Researcher: The surface this binder covers is a patch of helices and adjoining loops on the regulatory protein TetR from Sphingomonadaceae.

The target sequence is: MARVGVRLDANGRVAARERLLDATSALLGERDTLDISLNEIAARSGLNHGLVNYYFKGKEGLLLALLERDAARALNELEHLVGQDMPPLTKLELHIRGVINVYFRYPYINRLINVLQSGNADMARELARIFIAPLQKFQARIIDECRRAGDIGVVDPTLFYYTVIGACEFLFHSRNTLPHLSGPPEITSKLKEDYADHLVRFLLDGLKIRSEQPA

The starting design, a 73-residue minibinder, is: MKEVIESLKKEIEEIKEEKNIKKALEMWYKTVGRVARLLESGKVSEEDAEELRRLYAELIRIYDRLMANLGNN

How do they fit together?

Modeller: Every structure and outcome here is a computed prediction, not a measurement. On the binder's second helix, Trp28 rests on target Leu94, Tyr29 lies against target His80 and Gln84, and Arg37 forms a salt bridge with target Asp85. On its third helix, Tyr56 and Asp64 hydrogen-bond to target Glu93 and Asn101, respectively.

Researcher: With Ala36→Phe in the second helix, would you predict a stronger or weaker binder?

Modeller: Weaker, so the starting design remains the current lead. Alanine sits against target Pro87 and Thr90, whereas phenylalanine meets Pro87 and Leu89. The binder shifts, and its Arg37 loses a hydrogen bond to the backbone of target Asp85. The ring is probably too bulky here.

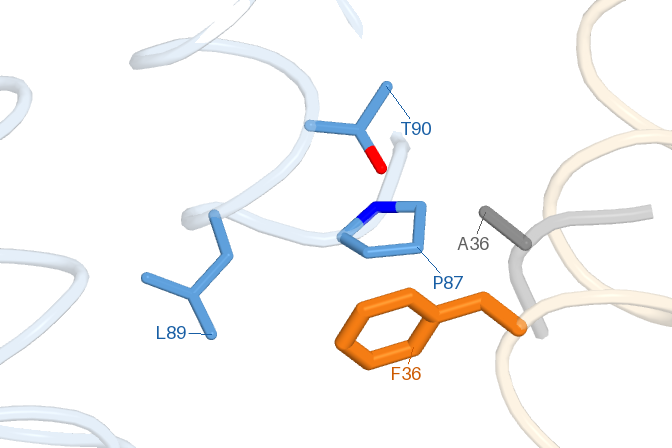
Ala36→Phe, with the old side chain gray, the new one orange, and target Pro87, Leu89 and Thr90 blue. Only one of the repeated predictions is pictured each time, with dashes for its possible hydrogen bonds; some don't hold up in repeat predictions, and the text doesn't count them.

Researcher: Do Gly33→Asn and Arg37→Ile leave binding unchanged?

Modeller: No, predicted binding goes down. The binder repositions, with Asn33 hydrogen-bonding to the backbone of target Asp85 and touching Met86. Ile37 gives up arginine's bonds to Asp85 and only grazes target Pro87. Either mutation could be responsible.

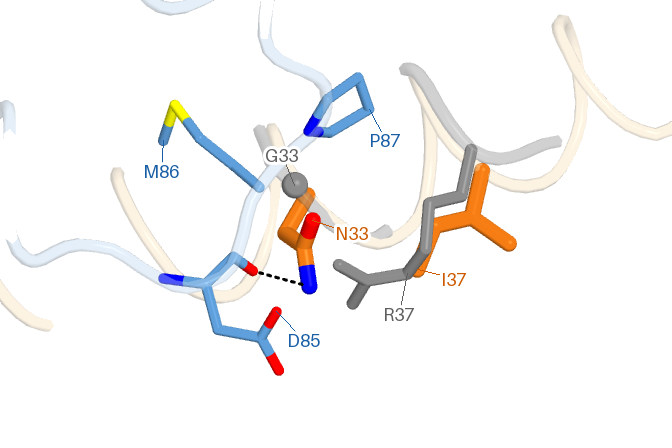
Gly33→Asn and Arg37→Ile beside target Asp85, Met86 and Pro87.

Researcher: Would you expect Lys30→Pro and Val32→Leu to help the binder engage?

Modeller: Yes, they should help, and this design becomes the current lead. Valine hardly reaches target Met86, while the longer leucine settles against target Thr90 and Leu94 as the binder shifts. Better hydrophobic packing is plausible, but proline may contribute too, although position 30 makes no consistent contact.

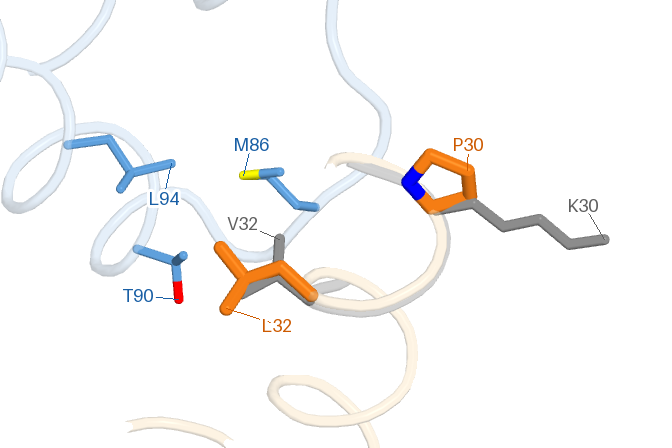
Val32→Leu and Lys30→Pro with target Met86, Thr90 and Leu94.

Researcher: Are Glu40→Met and Asp64→His tolerated without loss of affinity?

Modeller: No, predicted affinity falls. Met40 keeps contact with target Pro87 and removes a negative charge near target Asp151. His64 hydrogen-bonds to target Arg97 and Asn101 but lacks aspartate's salt bridge to Arg97, a loss that may outweigh any relief from repulsion.

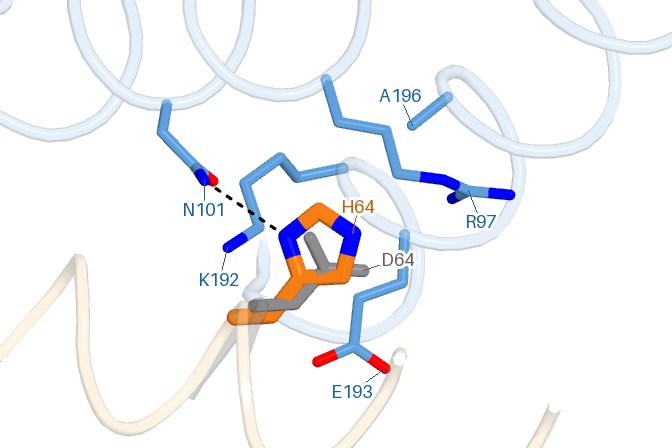
Asp64→His among target Arg97, Asn101 and Glu193.

Researcher: Is the design with Asn20→Lys and Arg37→Lys a poorer binder than the current lead?

Modeller: No, it is predicted to be better, and both mutations carry forward. Binder position 20, in a loop, makes no lasting contact either way. Lys37 retains the salt bridge to target Asp85 and the packing against Pro87, but drops the backbone hydrogen bond. These contacts don't explain the gain.

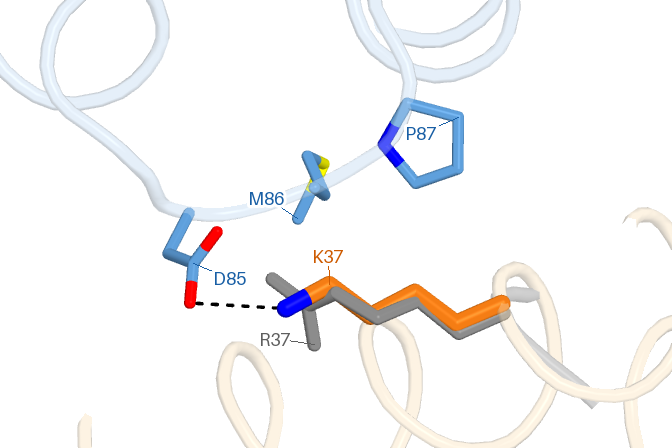
Arg37→Lys beside target Asp85, Met86 and Pro87.

Researcher: Would Asn72→Glu make a stronger or weaker binder?

Modeller: Neither; predicted binding is comparable, so the current lead stays. Neither side chain holds on to the target from this spot in the binder's tail.

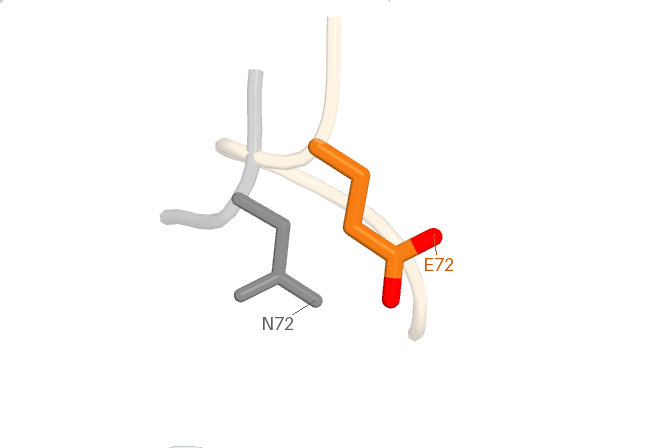
Asn72→Glu, with no target residue near enough to draw.

Researcher: Does the reversal Pro30→Lys leave binding unchanged?

Modeller: No, modelled binding drops, so proline stays. Neither residue has a stable target contact, yet binder Tyr63 leaves target Leu94, and binder Asp64 switches its salt bridge from target Arg97 to Lys192. Proline may act indirectly, by shaping the second helix.

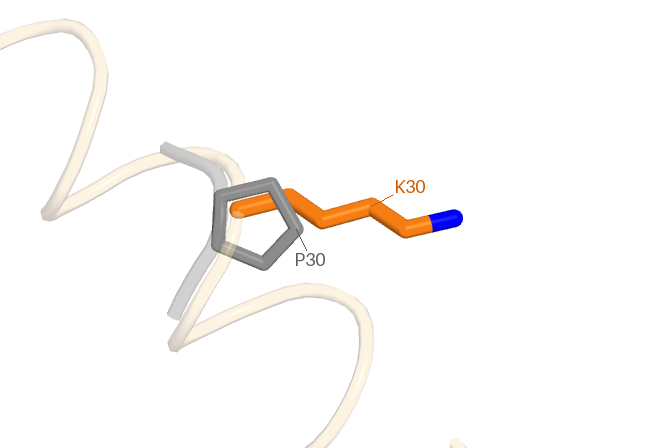
Pro30→Lys, with no target residue close enough to show.

Researcher: Would you expect Leu32→Phe and Asn72→Lys to help engagement?

Modeller: Yes, they should, and this becomes the current lead. Phe32 keeps leucine's contacts with target Met86 and Leu94 and also covers Thr90, while binder position 72 still has no settled partner. The broader ring may fill this largely nonpolar patch better, though its effect isn't isolated.

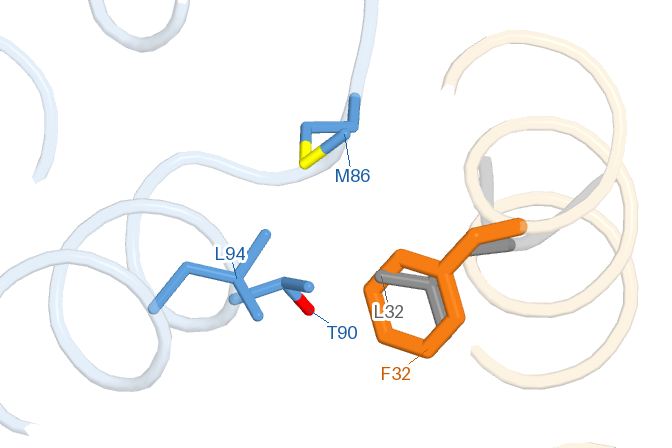
Leu32→Phe with target Met86, Thr90 and Leu94.

Researcher: Can the binder take Tyr29→Leu and Leu70→His without losing affinity?

Modeller: No, the predicted loss is large. Leu29 keeps target Gln84 but loses tyrosine's contact with His80. In the binder's tail, His70 replaces packing against target Glu77 with a hydrogen bond and adds a backbone hydrogen bond to target Arg105. The new bonds may not repay the lost packing.

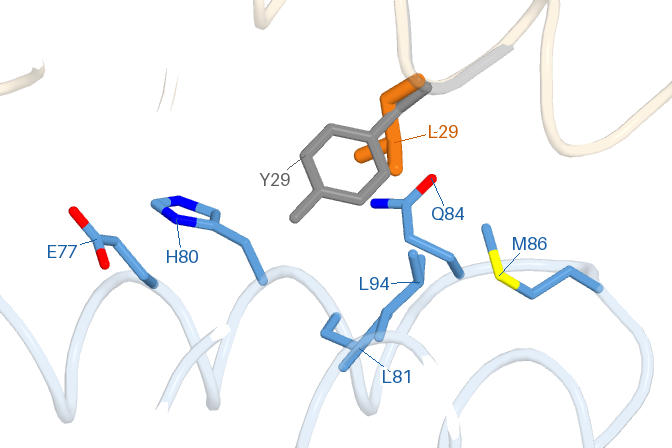
Tyr29→Leu near target His80, Leu81 and Gln84.

Researcher: Do Lys37→Glu and Asp64→Val give a poorer binder than the current lead?

Modeller: Yes, far poorer in the prediction, with no reliable placement from which to read new contacts. Both mutations remove salt bridges, to target Asp85 and Arg97 respectively, and Glu37 would presumably repel Asp85.

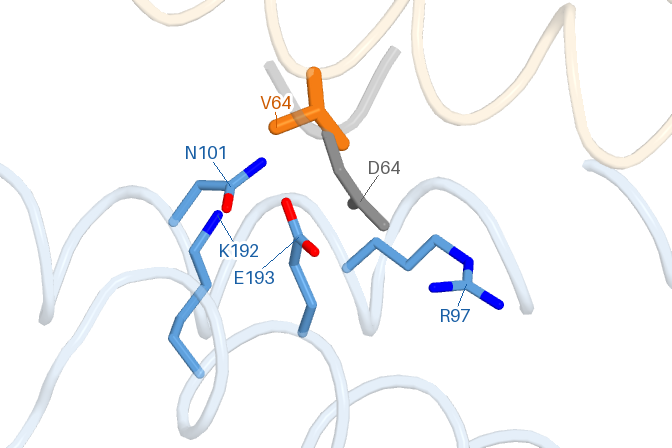
Asp64→Val with target Arg97, Asn101, Lys192 and Glu193.

Researcher: With Arg61→Gln and Leu70→Glu, would you call the binder stronger or weaker?

Modeller: Much weaker, as modelled. Gln61 escapes the like charge of target Arg97 but forfeits a salt bridge to target Asp197. Glu70 puts a negative charge beside target Glu77, where leucine offers nonpolar packing. Both could hurt.

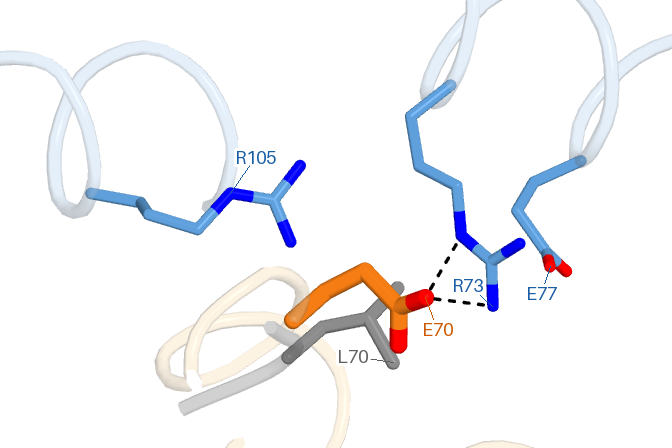
Leu70→Glu near target Arg73, Glu77 and Arg105.

Researcher: Does Asp64→Trp alone leave binding unchanged?

Modeller: No, computed binding declines. Tryptophan spreads over target Arg97, Lys192, Glu193 and Ala196, but loses the salt bridge to Arg97 and the hydrogen bond to Asn101. Binder Ala68 and Leu70 also come away from target Phe104 and Arg105. Bulk seems a poor substitute for aspartate's polar bonds.

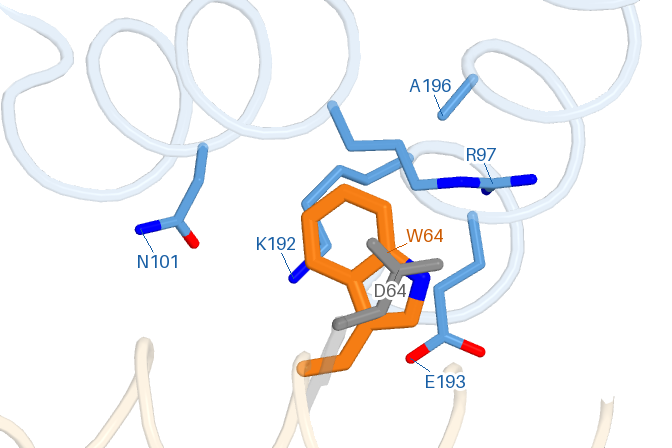
Asp64→Trp among target Arg97, Asn101, Lys192, Glu193 and Ala196.

Researcher: Should Gly33→Glu and Ile60→Thr help the binder engage?

Modeller: No, they are predicted to hinder it severely, and the bound arrangement becomes uncertain. Glycine skims target Asp85 and Met86, where glutamate could bring crowding and repulsion. Threonine offers less nonpolar surface than isoleucine to the stem of target Arg97. Both explanations are tentative.

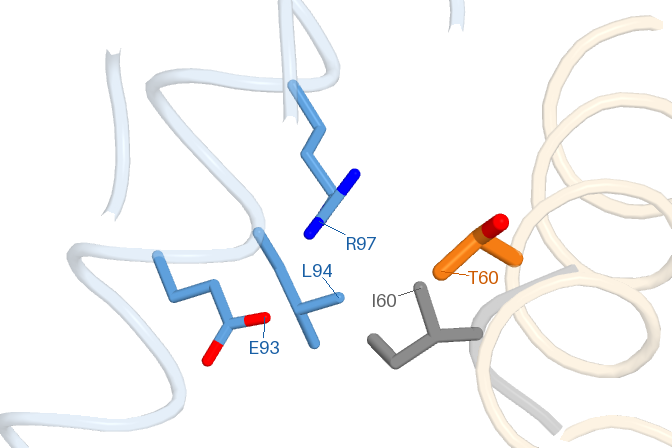
Ile60→Thr with target Glu93, Leu94 and Arg97.

Researcher: Are Tyr29→Lys and Lys37→Asn tolerated with affinity intact?

Modeller: No, predicted affinity falls sharply. Lys29 touches target Leu81 and Gln84 but misses His80, while Asn37 trades the salt bridge with target Asp85 for a hydrogen bond to its backbone. This again suggests that the binder's ring at 29 matters, without isolating it.

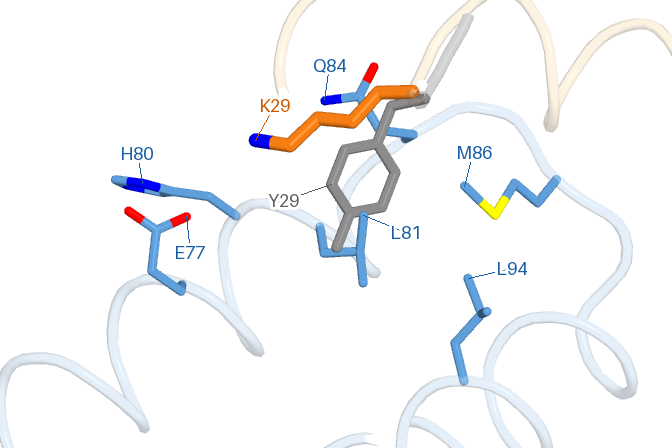
Tyr29→Lys near target His80, Leu81 and Gln84.

Researcher: Is the design with Lys37→Tyr and Tyr63→Lys a poorer binder than the current lead?

Modeller: Yes, it is predicted to be much poorer. Tyr37 hydrogen-bonds to target Asp85 in place of the salt bridge. Lys63 abandons target Leu94 to pair with Glu77, and binder Asp64 swaps target Arg97 for Lys192. Taking a ring off a hydrophobic patch may account for part of the loss.

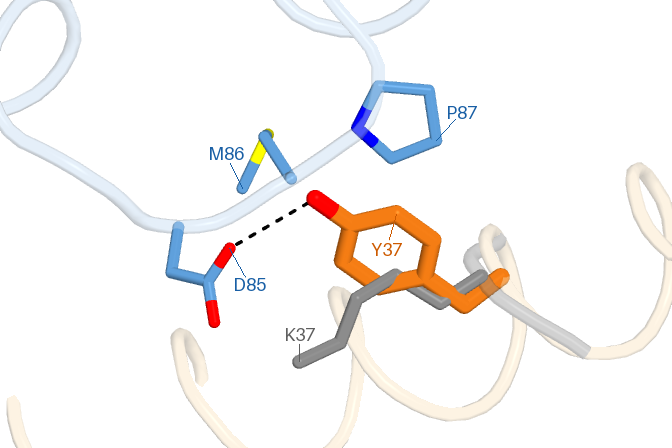
Lys37→Tyr beside target Asp85, Met86 and Pro87.

Researcher: Would Trp28→Leu give a stronger or weaker binder?

Modeller: Stronger, by prediction, and it becomes the current lead. Leucine loses tryptophan's contact with target Leu94 and finds no regular partner. However, binder Leu25 now meets target Glu77, Tyr29 reaches target Leu81, and Tyr56 hydrogen-bonds to target Thr90. Some other contacts go, including binder Phe32 against target Met86, but the smaller residue may let its neighbours seat better.

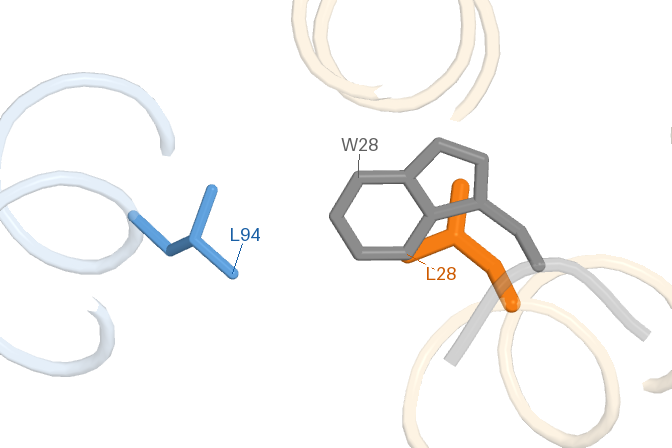
Trp28→Leu with target Leu94.

Researcher: Do Lys37→Met and Tyr63→Phe leave binding unchanged?

Modeller: Yes, predicted binding is about the same, so the current lead stays. Met37 lies along target Asp85, Met86 and Pro87 without a salt bridge. Phe63 still covers target Leu94, Arg97 and Gly98, without tyrosine's hydrogen bond to the Leu94 backbone. Neither polar bond appears essential in this design.

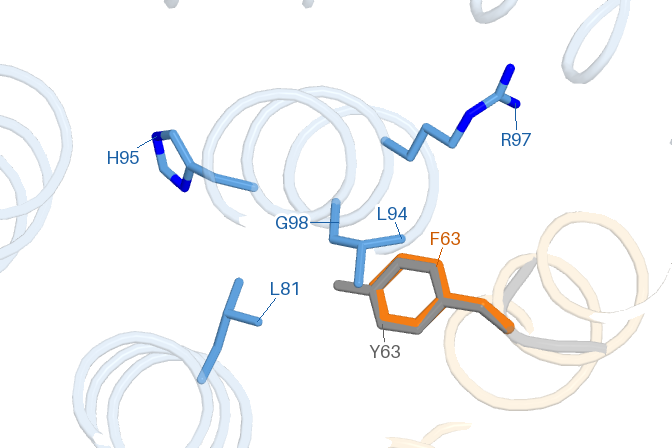
Tyr63→Phe near target Leu94, Arg97 and Gly98.

Researcher: Would you expect Pro30→Asn and Leu70→Val to help engagement?

Modeller: No, I would expect them to hinder it. Asn30 loses proline's faint touch on target Gln84. Val70 rests against target Glu77 and Arg105, giving up packing with Arg73 and Ala74 and backbone hydrogen bonds to Arg105 and Tyr106. Either the altered tail or the missing proline could explain it.

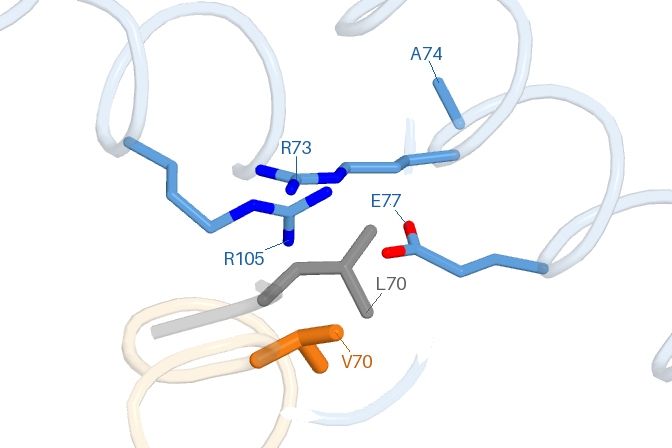
Leu70→Val among target Arg73, Ala74, Glu77 and Arg105.

Researcher: Which design comes out best overall?

Modeller: The one carrying Asn20→Lys, Trp28→Leu, Lys30→Pro, Val32→Phe, Arg37→Lys and Asn72→Lys. It is predicted to bind far better than the starting design, with a confidently modelled interface.

Its sequence is: MKEVIESLKKEIEEIKEEKKIKKALEMLYPTFGRVAKLLESGKVSEEDAEELRRLYAELIRIYDRLMANLGKN

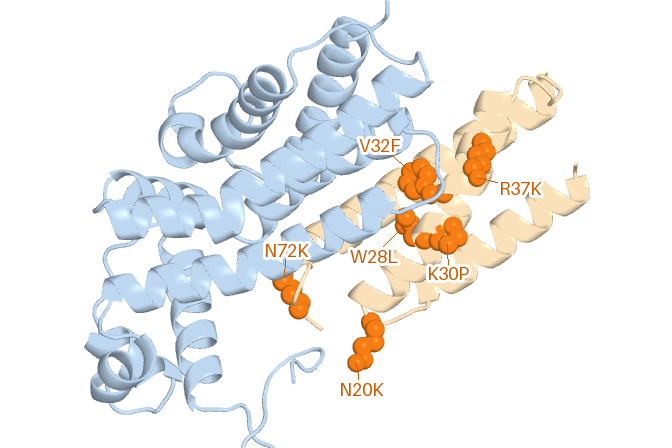
The final complex, with the target pale blue, the binder pale orange, and side chains that differ from the start as orange spheres.

Researcher: What does this target want from a binder?

Modeller: The predictions favor aromatic rings at binder positions 29, 32 and 63, covering the target surface around Leu81, Thr90 and Leu94. They favor aspartate at 64, facing target Arg97 and Asn101, with a small alanine at 36, leucine over tryptophan at 28, and proline over lysine at 30. At 37, lysine suits the target's Asp85 loop, though methionine also seems acceptable.

They disfavor bulky rings at binder positions 36 and 64. On the less certain evidence of paired mutations, they also favor keeping the binder's Gly33, Ile60 and Leu70, and avoiding lysine at 29 or 63 and acidic side chains facing target Glu77 or Asp85.